# Fitting a minibinder to an LpdD-like protein

A phenylalanine sits on one helix of the target, an LpdD-like chaperone-like domain-containing protein, in a site that also includes a histidine-rich loop. Its partner here is a 94-residue minibinder. Every structure and change in binding below is computed, not measured.

Target sequence: MSTKVFEVTKAGYSIKAEVTIIGKDLLIALTGGDTPHIGTITWLGKDASSDTTRFPSHHGRFHKDDVLSEVLLKQINPVLPGTCVITAGVHVNGITKEQITASFEMTEELGKDMAAWLATRDFSTEEPRYEHYHKTYQD

Starting binder: QKFLFFNFKADEESIKLLEKGLDEAEEENQDADYGADDEDYYDSYWEFYYYVYLAMKLAKNTKDPELRRRIMDILRKYLEDSDFSDFDRKLERQ

The predicted pose of the binder on its target:
Amino acid sequence: MSTKVFEVTKAGYSIKAEVTIIGKDLLIALTGGDTPHIGTITWLGKDASSDTTRFPSHHGRFHKDDVLSEVLLKQINPVLPGTCVITAGVHVNGITKEQITASFEMTEELGKDMAAWLATRDFSTEEPRYEHYHKTYQD
Amino acid sequence: QKFLFFNFKADEESIKLLEKGLDEAEEENQDADYGADDEDYYDSYWEFYYYVYLAMKLAKNTKDPELRRRIMDILRKYLEDSDFSDFDRKLERQ
């Protein structure tokens, strides 16, 4: 498996994107701030089907880190070789409006860098092969 | 199911989705201000500012002054005067 880490710093904190290639598919973790975590999971299939799960946070509310996953996906979608799964979890203690706004800019930059990296790679040999296993010798 | 790929193309559907998103996020912000800790506040305001980010992308992606004006009229409902002025200034610098 091939793994690559991208990182951007702005407004006094960092966001990191770690991508792992699994065959033609991508597993991506967006993390950052004081307490990186897994707040949301988003998947996008090759047929453009998609969904997001927001895990519980506090007081009956849910994490909304998937807004960062959407920014990343906008950048990498043109070069996706297969299925893509993204986890996102960014937490900055006492976050400011400036830091929230910066998260979208940082994630956009991470996505551009990741898309450029993906475009340099060849996925053409990762297609599965399917066998017929029920043939009998005497047929 | 949530629509993942907000289209940065300024059209009637995208503008309606923008206004709906800002309105729902603003209502949620009011509830979060009532909440007990930073996590409640953080998640609701993050989604609100995500829609502000999308509004800038939509405004920059259109050549139609009427669609751009509609986006600015929507933002005027939710942004303080100083934030609105900063948004307008950034848009003009394209």

Mutated residues always belong to the binder, and the residues they touch belong to the target.

## The binder's N-terminal loop and second helix

Mutant 1. Leu4 rests on target Glu70, while Tyr42 contacts Val90, His91 and Ile95. What's the binding verdict on arginine in place of Leu4 and glutamine in place of Tyr42?

Result: Favorable, with stronger predicted binding, and both are kept. Arg4 forms a salt bridge with Glu70 and hydrogen-bonds to Ser50, Thr52 and the Asp51 backbone. Gln42 bonds to the backbones of Val90 and Val92. Either set of polar contacts could explain the gain.

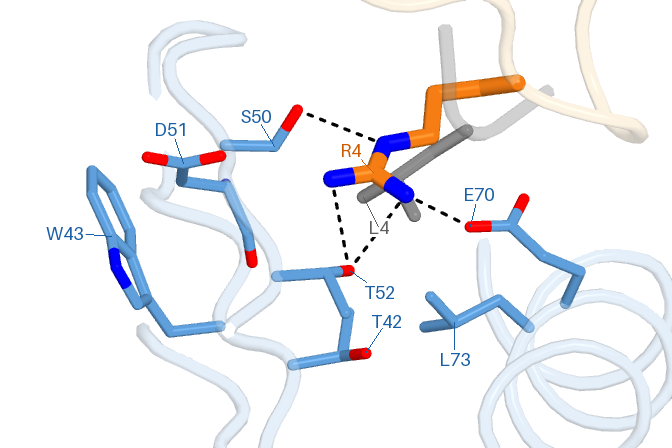
Arginine (orange) in place of Leu4 (gray), with target residues including Ser50, Asp51, Thr52 and Glu70 in blue. Here and below, any dashes link polar atoms that lie close in one sampled model; the description keeps to bonds found in a majority of the models.

Mutant 2. Phe6 lies against target Leu44, Leu73, Lys74 and Asn77, and Tyr50 against Val67, Glu70, Val71 and Phe104. If histidine in place of Phe6 and glycine in place of Tyr50 were the only differences from the best design so far, would binding remain the same?

Result: Yes, it is predicted to stay about the same, and neither is kept. Gly50 only grazes the target, but His6 hydrogen-bonds to Glu70 and binder Phe8 gains a backbone bond to Lys74, which may compensate.

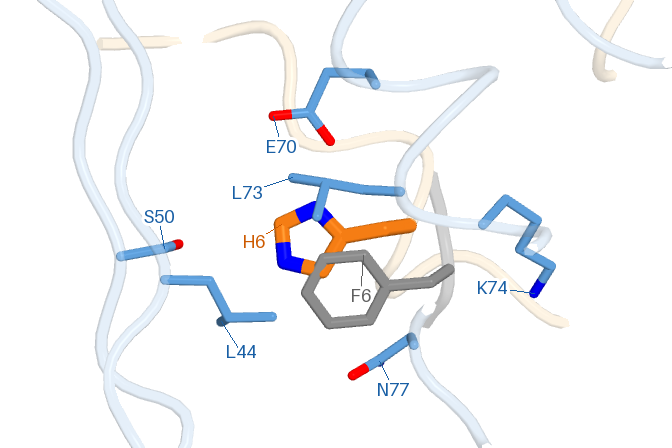
Histidine in place of Phe6, near target Leu44, Glu70, Leu73 and Lys74.

Mutant 3. Phe8 has no lasting contact, while Trp46 hydrogen-bonds to target Ser103 amid Asp65, Val67, Leu68, Val90, Ile100 and Phe104. How would you describe the impact of leucine in place of both Phe8 and Trp46?

Result: Positive, most likely, according to the prediction, and both carry forward. Leu8 still has no steady partner, and Leu46 touches Lys64, Val67 and Phe104. The smaller side chain may let the helix settle better, since binder Asp43 gains a bond to Ser57.

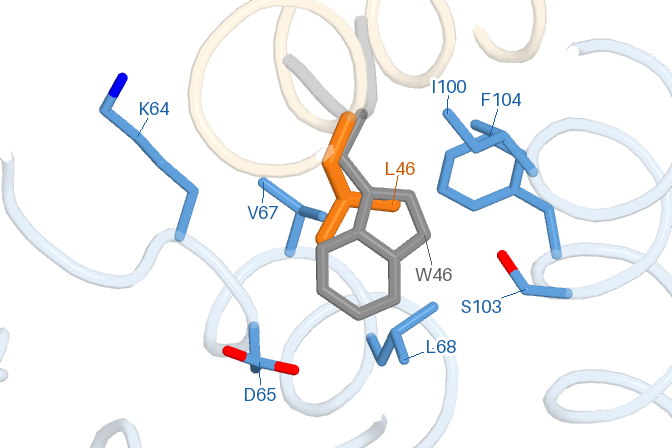
Leucine in place of Trp46, among target Lys64, Val67, Ile100 and Phe104.

Mutant 4. Phe6 touches target Leu73, Lys74 and Asn77, and Tyr34 has no steady partner. What's the verdict on histidine in place of Phe6 and leucine in place of Tyr34?

Result: Unfavorable, with weaker predicted binding, so both are dropped. His6 only brushes Lys74 and Asn77, and Leu34 makes no lasting contact. Lost hydrophobic packing at position 6 is a plausible cause.

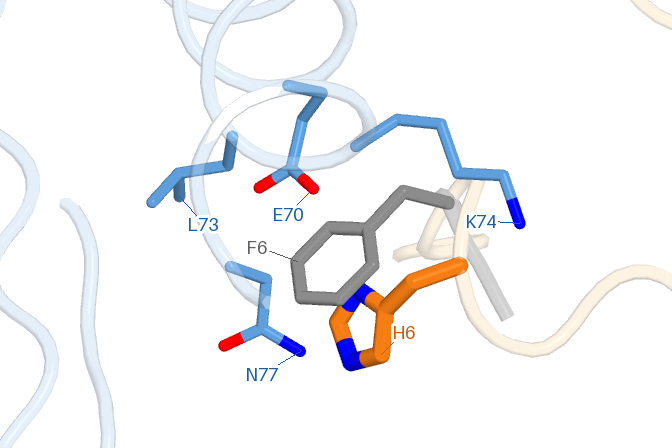
Histidine in place of Phe6, beside target Leu73, Lys74 and Asn77.

## The target's loops and the rim of the site

Mutant 5. Gln1 skims target Ala48 and Ser49, while Tyr41 leans on Ile95 and Ile100. What's the binding verdict on alanine in place of Gln1 and tryptophan in place of Tyr41?

Result: Indifferent, with no real change predicted, and neither is kept. Ala1 remains peripheral. Trp41 holds both isoleucines and adds Thr96, so tyrosine may already cover the useful surface.

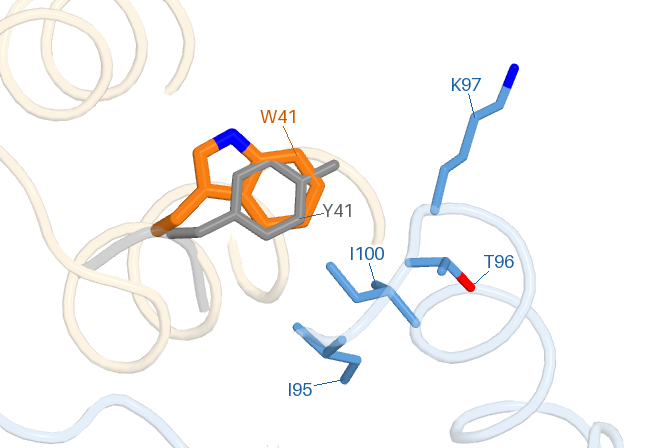
Tryptophan in place of Tyr41, with target Ile95, Thr96 and Ile100.

Mutant 6. Glu39 touches target His58 and hydrogen-bonds to His63 and His91, while Asp40 bonds to His59 and pairs with Arg61. With isoleucine in place of Glu39 and serine in place of Asp40, would binding remain the same?

Result: Yes, computed binding is about level, and the pair is set aside. Ile39 retains only His58, and Ser40 hardly reaches the loop. The lost polar bonds may be worth little because water competes for them.

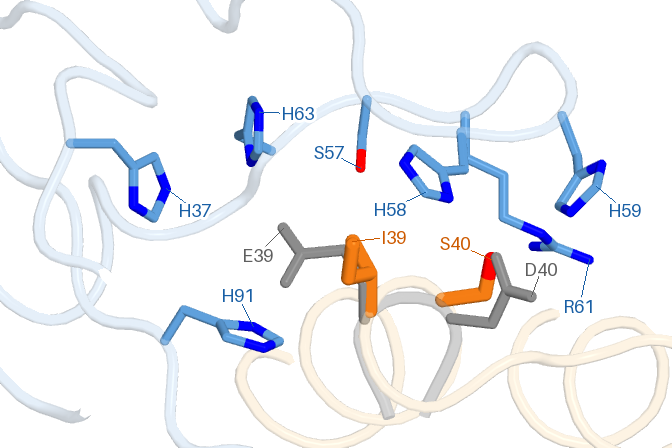
Isoleucine in place of Glu39 and serine in place of Asp40, near target His58, His59, Arg61, His63 and His91.

Mutant 7. Glu28 forms a salt bridge with target Lys64, while Tyr53 rests on Phe104 and hydrogen-bonds to Glu108. How would you describe the impact of tryptophan in place of Glu28 and aspartate in place of Tyr53?

Result: Strongly negative in the prediction, and both are discarded. Trp28 lies against Arg61, and Asp53 holds no steady contact. Losing the salt bridge, losing aromatic packing or placing an acid near Glu108 could each contribute.

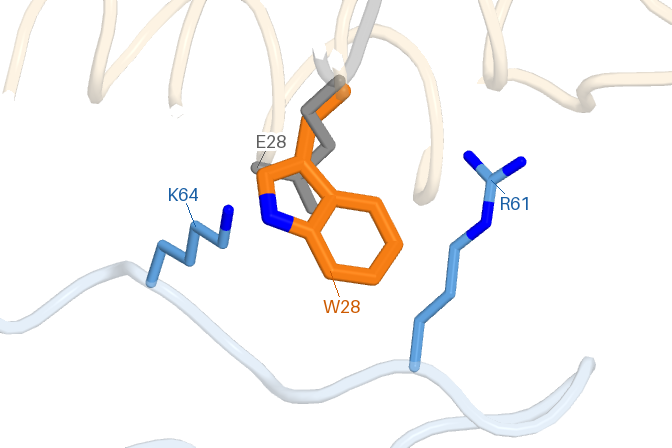
Tryptophan in place of Glu28, with target Arg61 and Lys64.

Mutant 8. Lys2 grazes target Ser50, and Glu39 engages His58, His63 and His91. What's the verdict on isoleucine in place of Lys2 and glycine in place of Glu39?

Result: Neutral. Predicted binding is essentially unchanged, and neither is kept. Ile2 settles against Asp66, Val67 and Glu70, while Gly39 scarcely meets His91. Either the new packing offsets a loss, or the histidine contacts matter little.

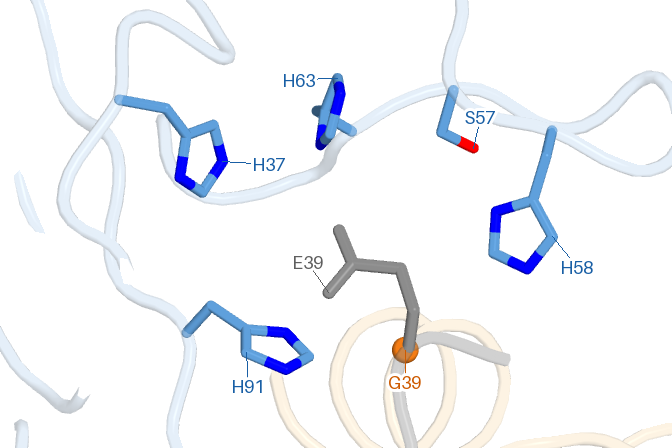
Glycine in place of Glu39, near target His58, His63 and His91.

## The target's helical face

Mutant 9. Phe5 only brushes target Glu70, and Tyr34 has no steady partner. What's the binding verdict on tyrosine in place of Phe5 and leucine in place of Tyr34?

Result: Favorable, with stronger computed binding, and both carry forward. Tyr5 lies along Glu70, Val71 and Lys74 and makes a backbone hydrogen bond to Glu70. It is the likelier contributor, since Leu34 has no lasting contact, though neither mutation is tested alone.

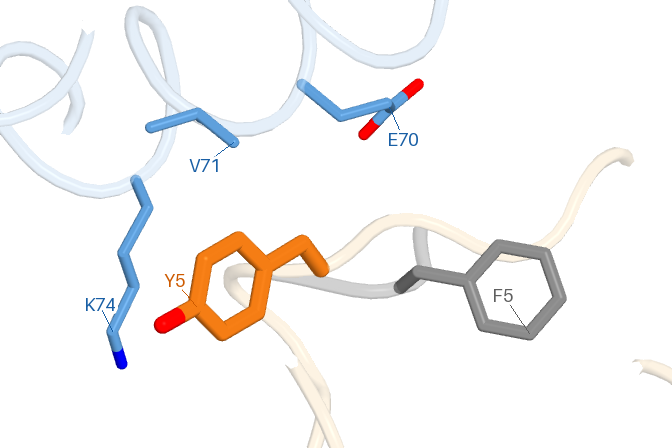
Tyrosine in place of Phe5, beside target Glu70, Val71 and Lys74.

Mutant 10. Tyr50 covers target Val67, Glu70, Val71 and Phe104, while Pro65 has no steady contact. With glycine in place of Tyr50 and glutamate in place of Pro65, would binding remain the same?

Result: No, it is predicted to fall sharply, and both are dropped. Gly50 makes only glancing contact, Glu65 finds no partner, and binder Arg4 loses its bonds to Ser50, Asp51 and Thr52. Glycine probably costs packing and helix stability, but mutant 2 tolerates it, so the surrounding sequence or Glu65 may also matter.

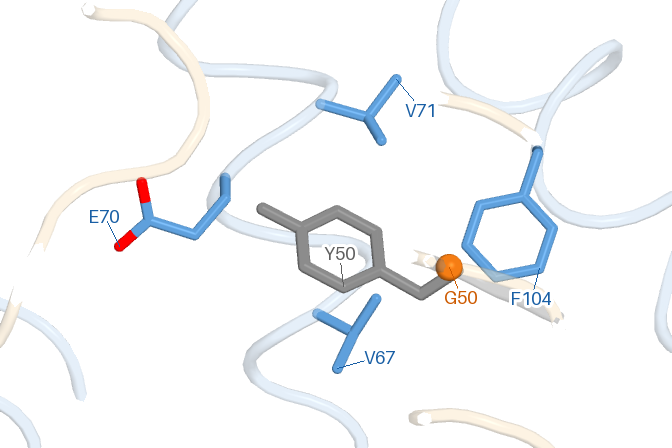
Glycine in place of Tyr50, with target Val67, Glu70, Val71 and Phe104.

Mutant 11. Phe6 nestles among target Leu44, Leu73, Lys74 and Asn77, and Asp40 engages His59 and Arg61. How would you describe the impact of histidine in place of Phe6 and glutamate in place of Asp40?

Result: Negative, most likely, as modelled, so neither is kept. His6 bonds to Glu70 but retains only Leu73 of its old partners. Glu40 preserves the Arg61 salt bridge, which points tentatively to position 6.

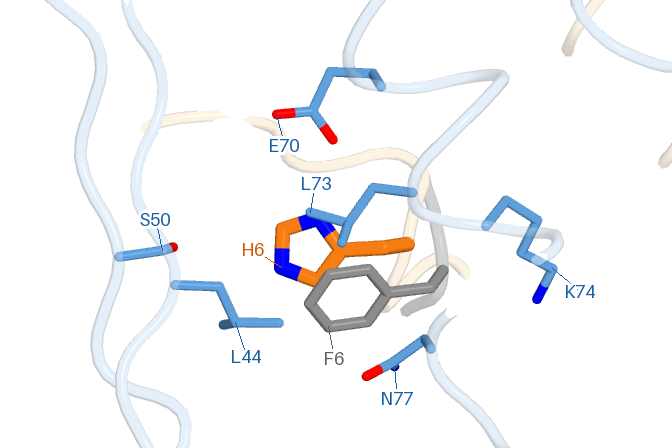
Histidine in place of Phe6, among target Leu44, Glu70, Leu73 and Asn77.

Mutant 12. Asp40 engages target His59 and Arg61, while Tyr49 spans Lys97, Ile100, Thr101 and Phe104. What's the verdict on asparagine in place of Asp40 and arginine in place of Tyr49?

Result: Very unfavorable, with far weaker predicted binding, and both are discarded. The binder cannot be placed reliably, so no new contacts explain the drop. One guess is that arginine sacrifices aromatic packing and is repelled by Lys97.

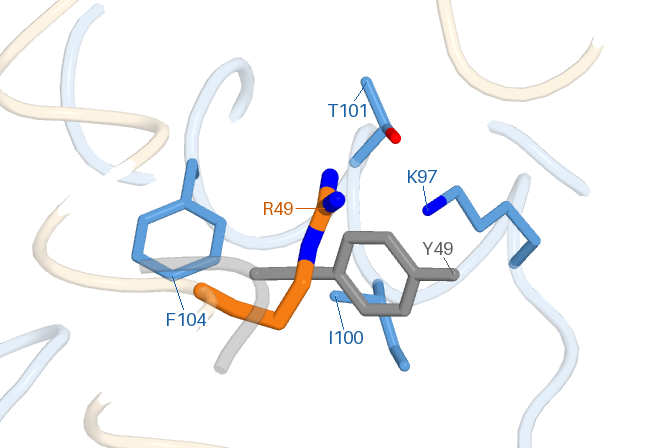
Arginine in place of Tyr49, with target Lys97, Ile100, Thr101 and Phe104.

## Around target His63 and Val90

Mutant 13. Phe6 contacts target Leu44, Leu73, Lys74 and Asn77, while Gln42 bonds to the Val90 backbone and touches Ile95. What's the binding verdict on histidine in place of Phe6 and glutamate in place of Gln42?

Result: Unfavorable, with weaker binding expected, and neither is kept. His6 trades its packing for a backbone bond to Glu70. Glu42 bonds to His91 but sits near the similarly charged Asp65. Both changes may carry a cost.

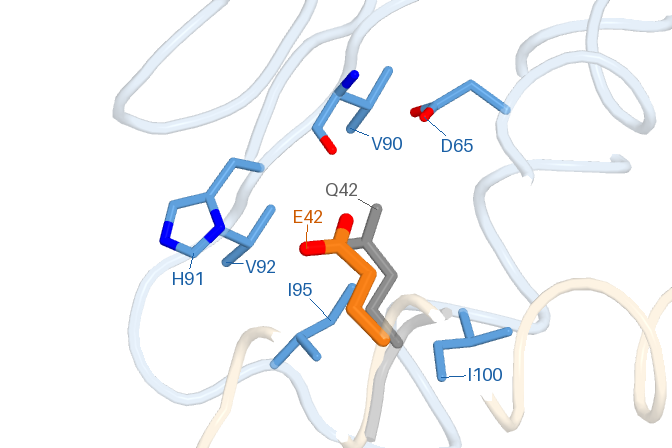
Glutamate in place of Gln42, near target Asp65, Val90, His91 and Ile95.

Mutant 14. Asp43 hydrogen-bonds to target Ser57 and, through its backbone, to Lys64, while Ser44 bonds to Arg61. With phenylalanine in place of Asp43 and glutamine in place of Ser44, would binding remain the same?

Result: No, it is predicted to decrease, and both are dropped. Phe43 presses against Ser57 and His63, and Gln44 against Arg61, without the former hydrogen bonds. Binder Glu39 also loses its bonds to His63 and His91, suggesting that the added bulk disturbs this polar region.

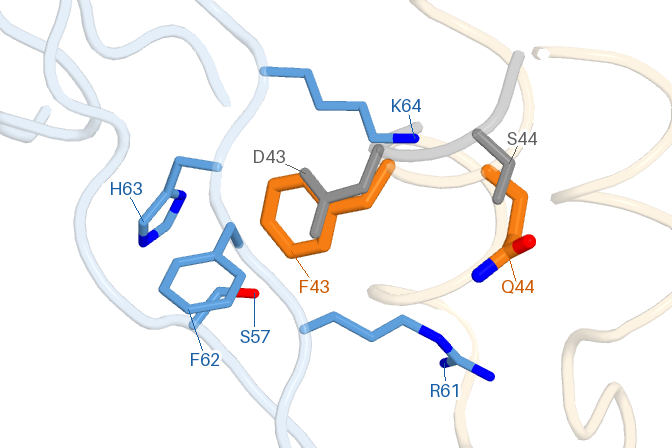
Phenylalanine in place of Asp43 and glutamine in place of Ser44, beside target Ser57, Arg61, His63 and Lys64.

Mutant 15. Asp40 engages target His59 and Arg61, and Gln42 meets Val90 and Ile95. How would you describe the impact of threonine in place of Asp40 and leucine in place of Gln42?

Result: Negligible, most likely, by the prediction, and the best design so far stands. Thr40 only skims the loop. Leu42 lies against Ile95 and Ile100, perhaps making up for lost polar bonds with hydrophobic contact.

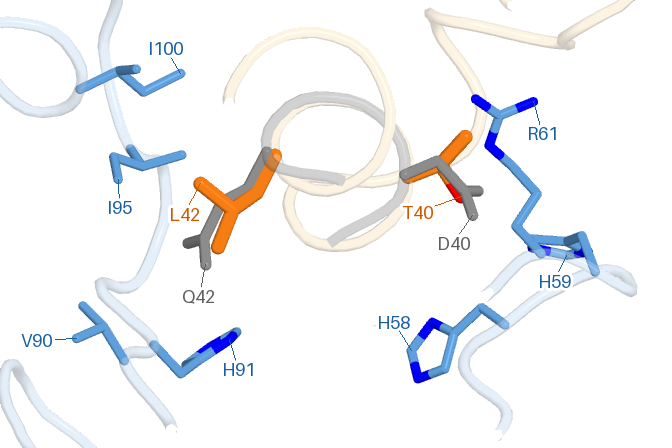
Leucine in place of Gln42 and threonine in place of Asp40, with target His59, Arg61, Ile95 and Ile100.

Mutant 16. Gln42 meets target Val90 and Ile95, while Tyr50 covers Val67, Glu70, Val71 and Phe104. What's the verdict on methionine in place of Gln42 and valine in place of Tyr50?

Result: Very unfavorable, with much weaker computed binding, and neither is kept. Met42 touches Val90, Ile95 and Ile100, Val50 reaches only Val67 and Phe104, and binder Arg4 loses its hydrogen bonds and nears the positive target Arg54. As in mutant 10, shrinking position 50 may unsettle the binder's N-terminal loop, perhaps more so once Tyr5 is present.

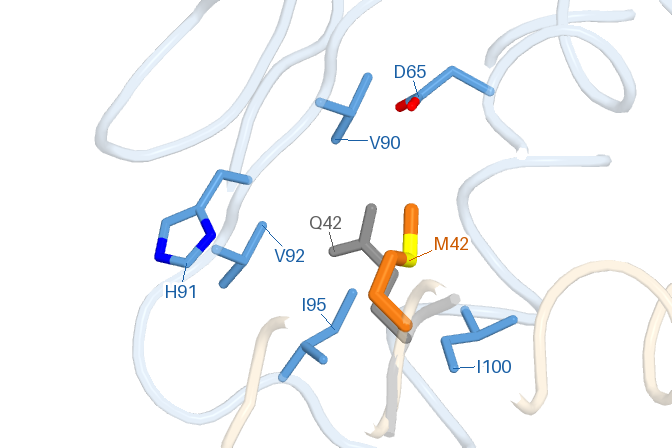
Methionine in place of Gln42, near target Val90, Ile95 and Ile100.

## The whole interface

The best design overall is mutant 9, predicted to bind far better than the start. It carries Arg4, Tyr5, Leu8, Leu34, Gln42 and Leu46.

Final binder: QKFRYFNLKADEESIKLLEKGLDEAEEENQDADLGADDEDYQDSYLEFYYYVYLAMKLAKNTKDPELRRRIMDILRKYLEDSDFSDFDRKLERQ

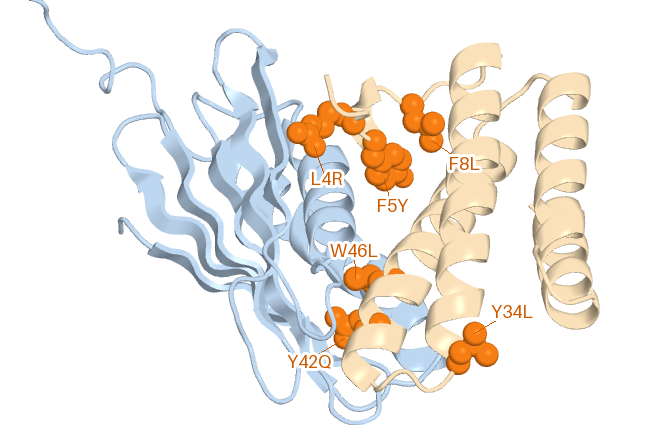
The final complex, with the target in pale blue, the binder in pale orange and side chains that differ from the start as orange spheres.

Because the mutations come in pairs, individual roles remain inferences. In the binder's N-terminal loop, the predictions favor Arg4 pairing with target Glu70, Tyr5 lying along the same helix, and a hydrophobic ring at position 6 against Leu44 and Leu73. On the binder's second helix, they favor tyrosines at 49, 50 and 53 around target Phe104, with a medium-sized leucine at 46. Position 42 accepts uncharged glutamine or leucine, and positions 43 and 44 appear to suit small polar side chains. The binder's acids at 39 and 40 seem replaceable despite their bonds.

The predictions generally disfavor histidine at binder position 6, an acid at 42, bulk at 43 and 44, and small or charged replacements for those helical tyrosines. They also give reason to preserve the salt bridge from binder Glu28 to target Lys64.